The binder covered a patch of an ACT domain-containing protein from Rhodospirillales where a helix and the loop leading into it lay beside the exposed edge of a β-sheet.

Target sequence: MTRPLPACATVYCFSILAEAEPGVMPRVLQLFAKRGLVPTRWHSDVTGQGGRELSIDVQVNGLDVAAGDYIARCLRQVFQVETVLTSQKHVGQQHQVQRQR

Starting binder, 67 residues: GLLKLTMTLKELEKFFEEIVKYLKENNSPSIDIIFNNSGYPDKVTLLVYEGFYEEFEKIFEKVKEKQ

Folding the sequences together gives this model.
Amino acid sequence: MTRPLPACATVYCFSILAEAEPGVMPRVLQLFAKRGLVPTRWHSDVTGQGGRELSIDVQVNGLDVAAGDYIARCLRQVFQVETVLTSQKHVGQQHQVQRQR
Amino acid sequence: GLLKLTMTLKELEKFFEEIVKYLKENNSPSIDIIFNNSGYPDKVTLLVYEGFYEEFEKIFEKVKEKQ
Repeated sequence: MTRPLPACATVYCFSILAEAEPGVMPRVLQLFAKRGLVPTRWHSDVTGQGGRELSIDVQVNGLDVAAGDYIARCLRQVFQVETVLTSQKHVGQQHQVQRQR
Repeated sequence: GLLKLTMTLKELEKFFEEIVKYLKENNSPSIDIIFNNSGYPDKVTLLVYEGFYEEFEKIFEKVKEKQ
């Protein structure tokens, strides 16, 4: 077991728009799973004209910006994924205050 | 208001397929999930917060029967 490091206070958020086909959600899930990443939150709905769009919002703890940006690039290559936007939120944790940056 | 489902990753993939089919057919529901099993890839626990618990539970049971 490696030396423990402070937990990342940042939640990386992926906002994914895709075709509403049954295979898309498993493919998005697999991209995280094969990297050993378990999402913390997952929200999906079907939207758009005729119910043709699938919105997938995934939150993952513990990603730095470079890892999150790399994953976003991989997501954009997933079949039937149309758009991937990323954002980061900080959970109101003491690590932000402790850093005094 | 909370549905708790535990499944393998393979079952979750099938569950997600069936969820997309359900969401398309019904044109209004969403699914909102918190995952409650970090770091254990054989099984995950989903905490489902929205709306159509009986329908999502039926989907889950169909997925389990096919295993």

The binder's first helix rested on the target's Pro22, Met25, Pro26 and Leu29. Its second strand ran along the target's edge strand, forming backbone hydrogen bonds with Thr40, Trp42 and Ser44. All structures and binding effects described here were computed and would need confirming by experiment. Each variant was compared with the template, meaning the best design up to that point.

## Variant 1: I34E

I34E, in the binder's second strand, was predicted to strengthen binding. Ile34 had only grazed the target's Thr40 and Arg41, whereas Glu34 lay against Arg41. An acidic side chain plausibly suited this positive neighbor, although no salt bridge appeared. The binder's Ile33 also gained a backbone hydrogen bond to Arg41. This variant became the template.

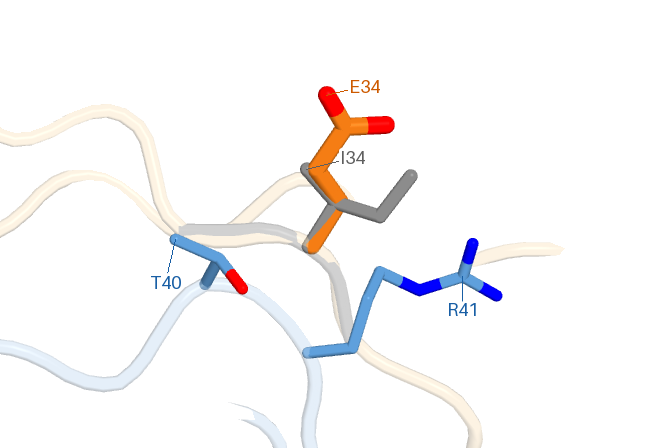
I34E beside the target's Thr40 and Arg41, with the old side chain in gray, the new one in orange and target residues in blue. The close-ups each come from a single predicted structure, whose polar contacts are dashed; the discussion ignores those that don't recur across predictions.

## Variant 2: F16V, I33Y, F35N

Together, F16V, I33Y and F35N came out far behind in the prediction, and no reliable binding pose emerged. All three original residues had touched the target's Trp42, with the binder's Phe16 also covering Met25, Pro26 and Leu29 from the first helix. Removing two aromatic rings while enlarging the residue between them probably disrupted this hydrophobic cluster, but the individual effects could not be separated.

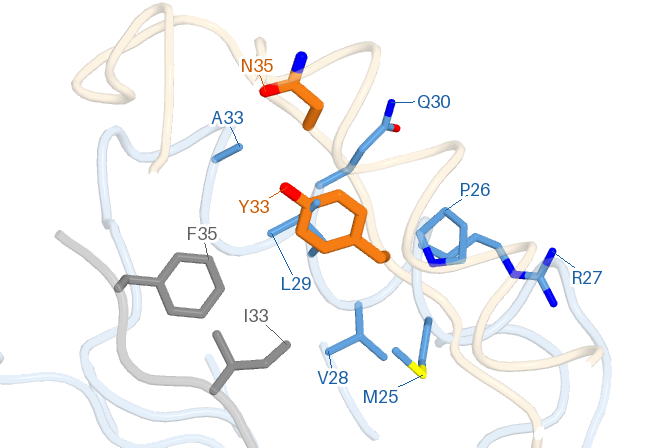
F35N and I33Y, laid onto the template's pose, with the target's Met25, Pro26, Leu29 and neighboring residues.

## Variant 3: E17R, V20F

The first-helix pair E17R and V20F was predicted to weaken binding greatly. Arg17 touched the target's Pro22 and Pro26, just as Glu17 had. Phe20 kept valine's contacts with the target's Glu21, Pro22 and Met25 and added Ala20 and Leu54. However, the binder's Leu9, Lys21 and Leu23 each lost a contact, suggesting that the helix no longer sat as snugly.

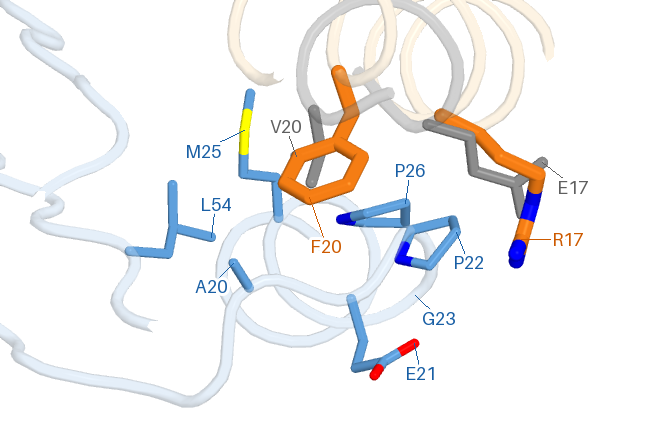
V20F and E17R near the target's Ala20, Glu21, Pro22, Met25, Pro26 and Leu54.

## Variant 4: E17R, F35W, Y40I

The combination of E17R, F35W and Y40I was predicted to be deleterious. Position 17 kept its contacts, and the larger Trp35 extended from the strand to the target's Leu29 and Val38. In the following binder loop, Ile40 scarcely reached the target's Val38, which Tyr40 had covered, and Asn37 lost hold of it too. Weaker loop packing may have outweighed the tryptophan's added reach.

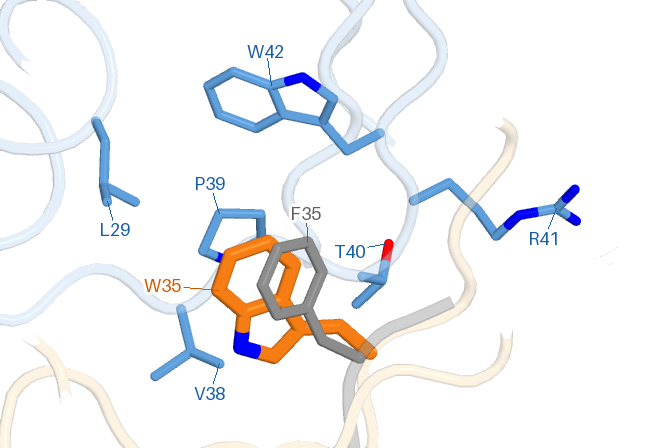
F35W among the target's Leu29, Val38, Pro39, Thr40 and Trp42.

## Variant 5: L9E, E13L, N37R

With L9E, E13L and N37R, the design came out ahead in the prediction. On the binder's first helix, Leu13 gave up glutamate's hydrogen bond to the target's Gln30 but packed against Pro26, Leu29 and Gln30. Glu9 largely withdrew from the target's Leu29 and Ala33, while Arg37 in the loop touched Val38 as asparagine had. Moving a leucine one turn along the helix may have covered the nonpolar surface better, though no mutation was tested alone. All three joined the template.

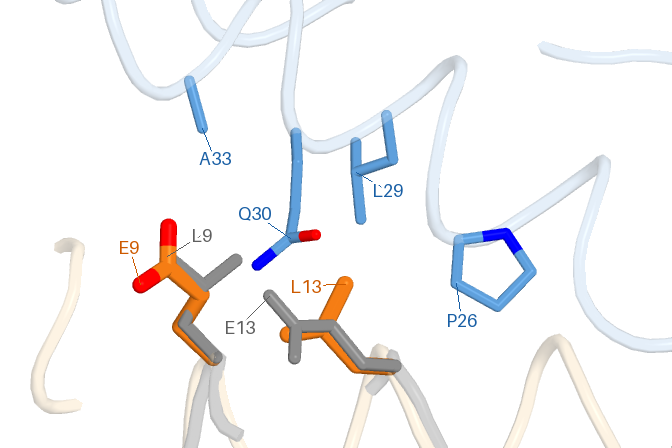
E13L and L9E facing the target's Pro26, Leu29, Gln30 and Ala33.

## Variant 6: V20F

On its own, V20F was predicted to be strongly deleterious. The ring reached beyond valine's partners to the target's Ala20, Val46 and Leu54. Meanwhile the binder's Lys21 left Pro22, and its Lys24 lost both packing on Ala20 and a salt bridge with the target's Glu21. Phenylalanine seemed too bulky here, gaining contacts at its neighbors' expense, which could also account for variant 3.

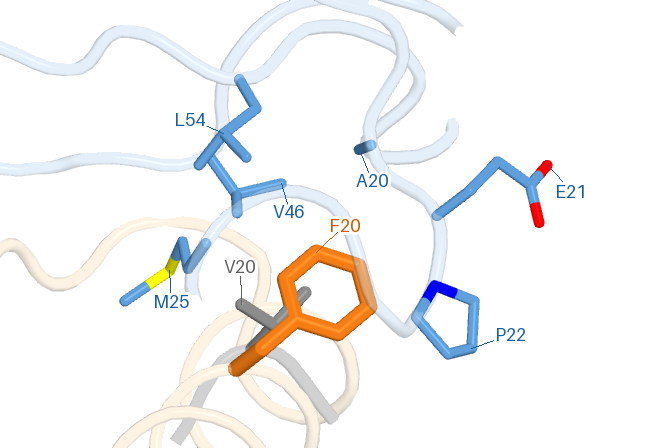
V20F surrounded by the target's Ala20, Glu21, Pro22, Met25, Val46 and Leu54.

## Variant 7: V20F, F35M, K43H

Combining V20F with F35M and K43H left the design far behind in the prediction. Phe20 again spread onto the target's Ala20 and Leu54, while the binder's Phe16, Glu17 and Lys21 lost contacts with the target's Pro26 or Pro22. Met35 missed the target's Val38, and binder loop position 43 made no lasting contact before or after. The result resembled that of V20F alone.

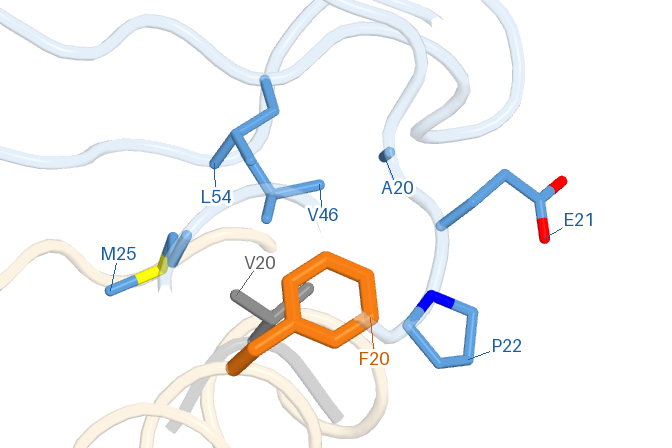
V20F in this triple mutant, with the target's Ala20, Glu21, Pro22, Met25 and Leu54.

## Variant 8: F35M

The prediction had F35M alone weakening binding. Methionine preserved the backbone hydrogen bond with the target's Thr40 and the packing on Pro39 and Trp42. It did not reach Val38, and the binder's Tyr40 lost that contact as well. A slim, flexible chain apparently filled this corner less well than a phenyl ring.

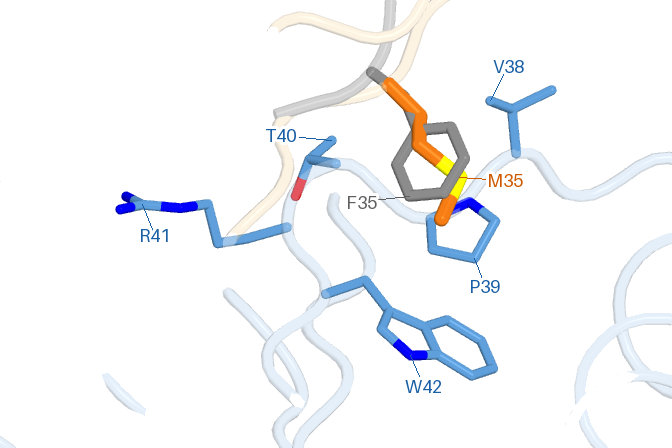
F35M next to the target's Val38, Pro39, Thr40 and Trp42.

## Variant 9: E17R

By itself, E17R was predicted to be neutral. Glutamate and arginine both leaned on the target's Pro22, presumably through the nonpolar stems of their side chains, so reversing the charge mattered little. This suggested that the other mutations had caused the setbacks in variants 3 and 4. The template kept Glu17.

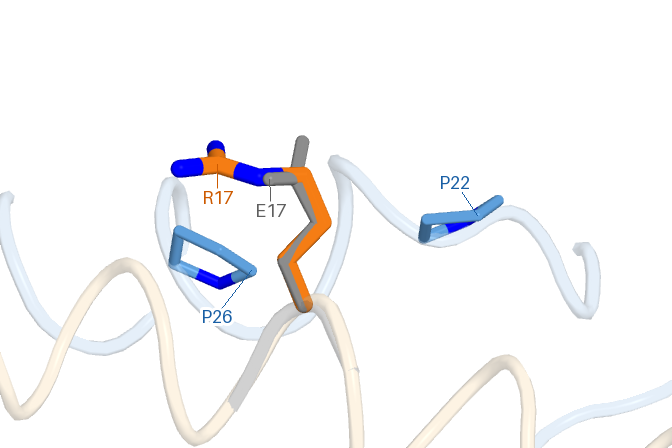
E17R beside the target's Pro22 and Pro26.

## Variant 10: I31V

Trimming a strand residue by one carbon, I31V, came out behind in the prediction. Val31 retained the backbone hydrogen bond with the target's Ser44, packed against that residue and added a backbone hydrogen bond to His43. These contacts did not explain the decline.

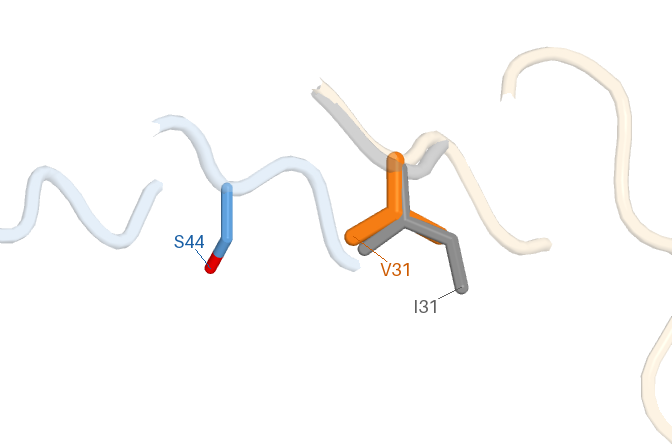
I31V alongside the target's Ser44.

## Variant 11: L23W, I33W, Y40F

L23W, I33W and Y40F were together predicted to weaken binding severely, and the complex could not be modelled with confidence. In the template, the binder's Leu23 had touched the target's Val46, Ile33 had hydrogen-bonded through its backbone to Arg41 and Trp42, and Tyr40 had rested on Val38. Two new tryptophans may have overcrowded the helix and strand, though neither could be singled out.

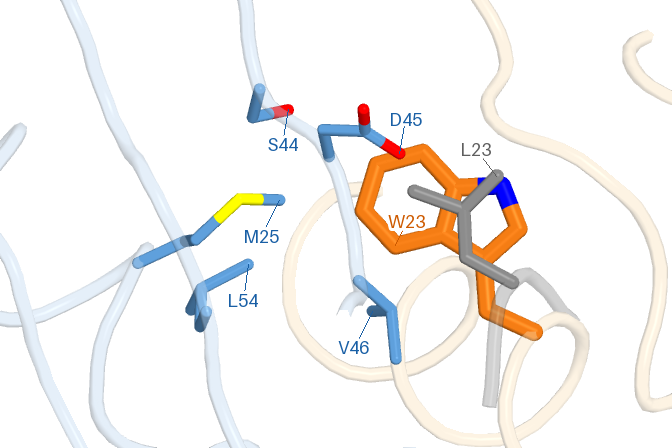
L23W near the target's Met25, Ser44, Val46 and Leu54.

## Variant 12: V20M

A large weakening of binding was predicted for V20M. Methionine kept the target's Pro22 and Met25 and reached Leu54, but it lost Glu21, and the binder's Leu23 came away from Val46. Since a flexible chain fared poorly just as a rigid ring had, this helix position appeared to need something as compact as valine.

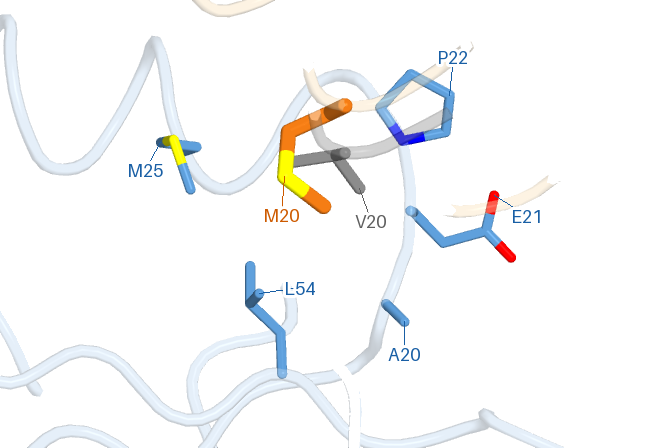
V20M among the target's Glu21, Pro22, Met25 and Leu54.

## Variant 13: E17A, D32N, I33A

The set E17A, D32N and I33A came out behind in the prediction. Ala17 still touched the target's Pro22. On the binder's strand, neutral Asn32 replaced aspartate's salt bridge to the target's Arg41 with a hydrogen bond. Ala33 lost its backbone bond to Arg41, and the binder's Phe35 lost its own to Thr40. Both the missing charge and the looser strand pairing could have contributed.

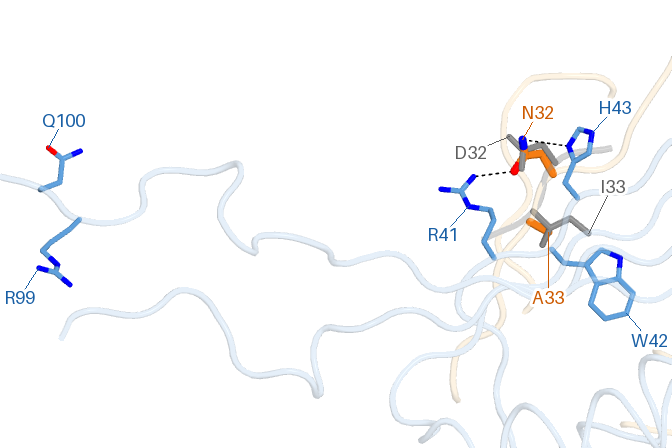
D32N and I33A opposite the target's Arg41, Trp42 and His43.

## Variant 14: S28V, D32T

Pairing S28V with D32T was predicted to be highly deleterious. Binder loop position 28 made no steady contact in either form. Thr32 hydrogen-bonded to the target's His43 instead of forming aspartate's salt bridge with Arg41. The binder's Glu34 picked up a salt bridge to that arginine, but its Tyr49 stopped packing there. The substitute bridge apparently did not compensate, although an indirect effect of Val28 remained possible.

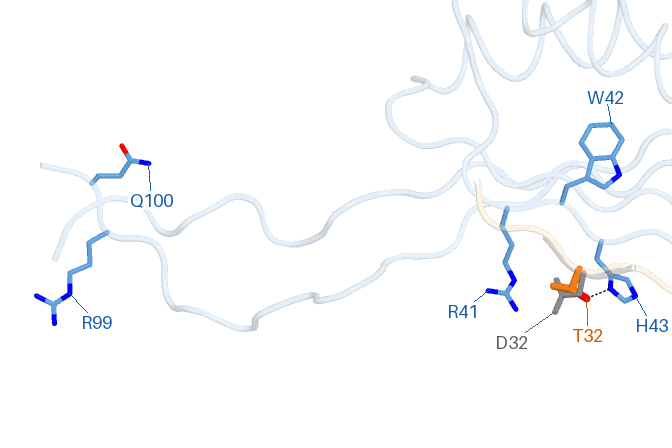
D32T facing the target's Arg41, Trp42 and His43.

## Variant 15: D32Q, F35Y

Two strand mutations, D32Q and F35Y, put the design far behind in the prediction, with no dependable pose. Glutamine removed the charge that had paired with the target's Arg41. Tyrosine added a polar hydroxyl to a ring that had nestled against Val38, Pro39 and Trp42. Either change could have been responsible.

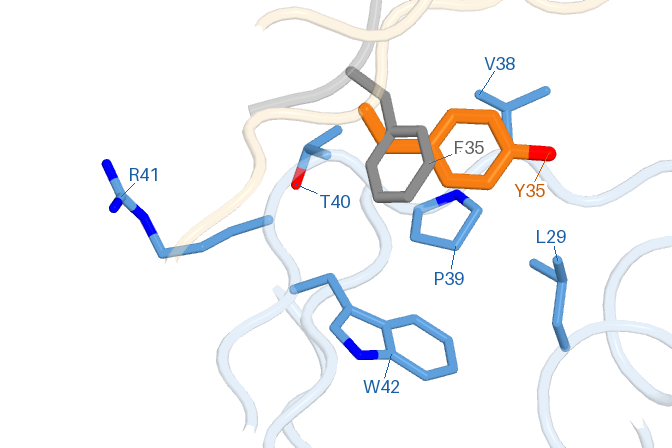
F35Y with the target's Leu29, Val38, Pro39 and Trp42.

## Variant 16: P29A, I33L

P29A with I33L was predicted to be beneficial. Leu33 kept the backbone hydrogen bonds to the target's Arg41 and Trp42 and packed on Trp42, which Ile33 no longer did in the template. The binder's Ile31 also settled against the target's Ser44. In the preceding loop, alanine only brushed the target, much like proline. Leucine's different branching may have fitted the indole better, though removing proline could also have relaxed the strand. Both mutations were retained.

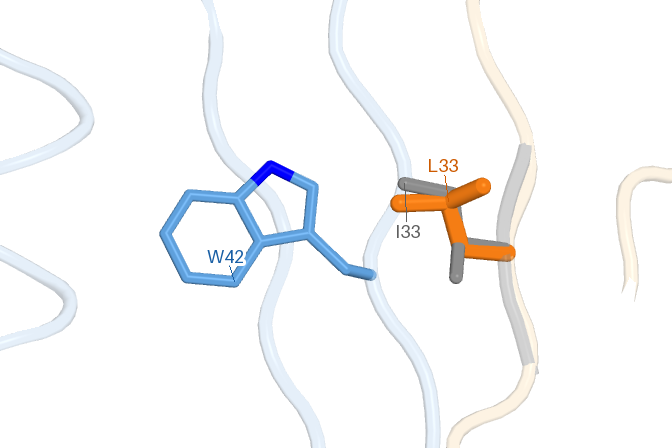
I33L against the target's Trp42.

## The final design

Variant 16 was the best design overall, carrying L9E, E13L, P29A, I33L, I34E and N37R. It came out far ahead of the starting binder in the prediction, with a confidently modelled interface.

Final sequence: GLLKLTMTEKELLKFFEEIVKYLKENNSASIDLEFNRSGYPDKVTLLVYEGFYEEFEKIFEKVKEKQ

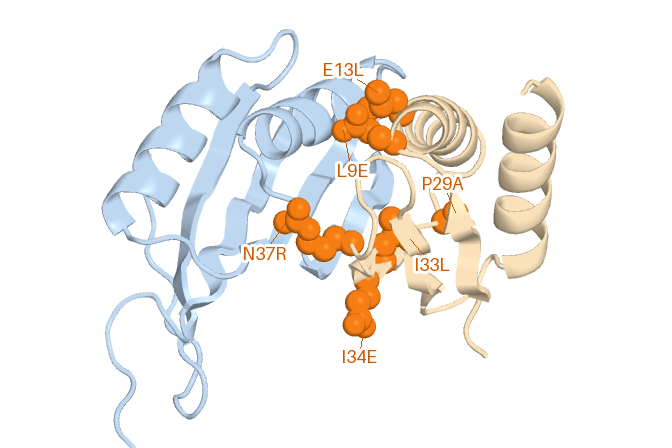
The whole final complex, with the target in pale blue, the binder in pale orange and side chains that differ from the start as orange spheres.

## What the target wanted

The predictions favored a binder strand paired with the target's Thr40 to Ser44, with hydrophobic side chains gathered around Trp42. In the binder, this meant phenylalanine at 16 and 35, leucine at 33 and isoleucine rather than valine at 31. Acidic residues at binder positions 32 and 34 suited the target's Arg41, and the binder's Tyr40 covered Val38.

Along the binder's helix, the favored arrangement placed Leu13 over the target's Pro26 and Gln30, a compact Val20 against Pro22 and Met25, Leu23 on Val46, and Lys24 opposite Glu21. Binder position 17 tolerated either charge.

The predictions argued against larger residues at binder position 20 and against methionine at 35. Every variant that removed Asp32 or put an aromatic at 33 also fell behind, though always alongside other mutations. Extra contacts from a bulky side chain offered no predicted advantage when its neighbors lost theirs.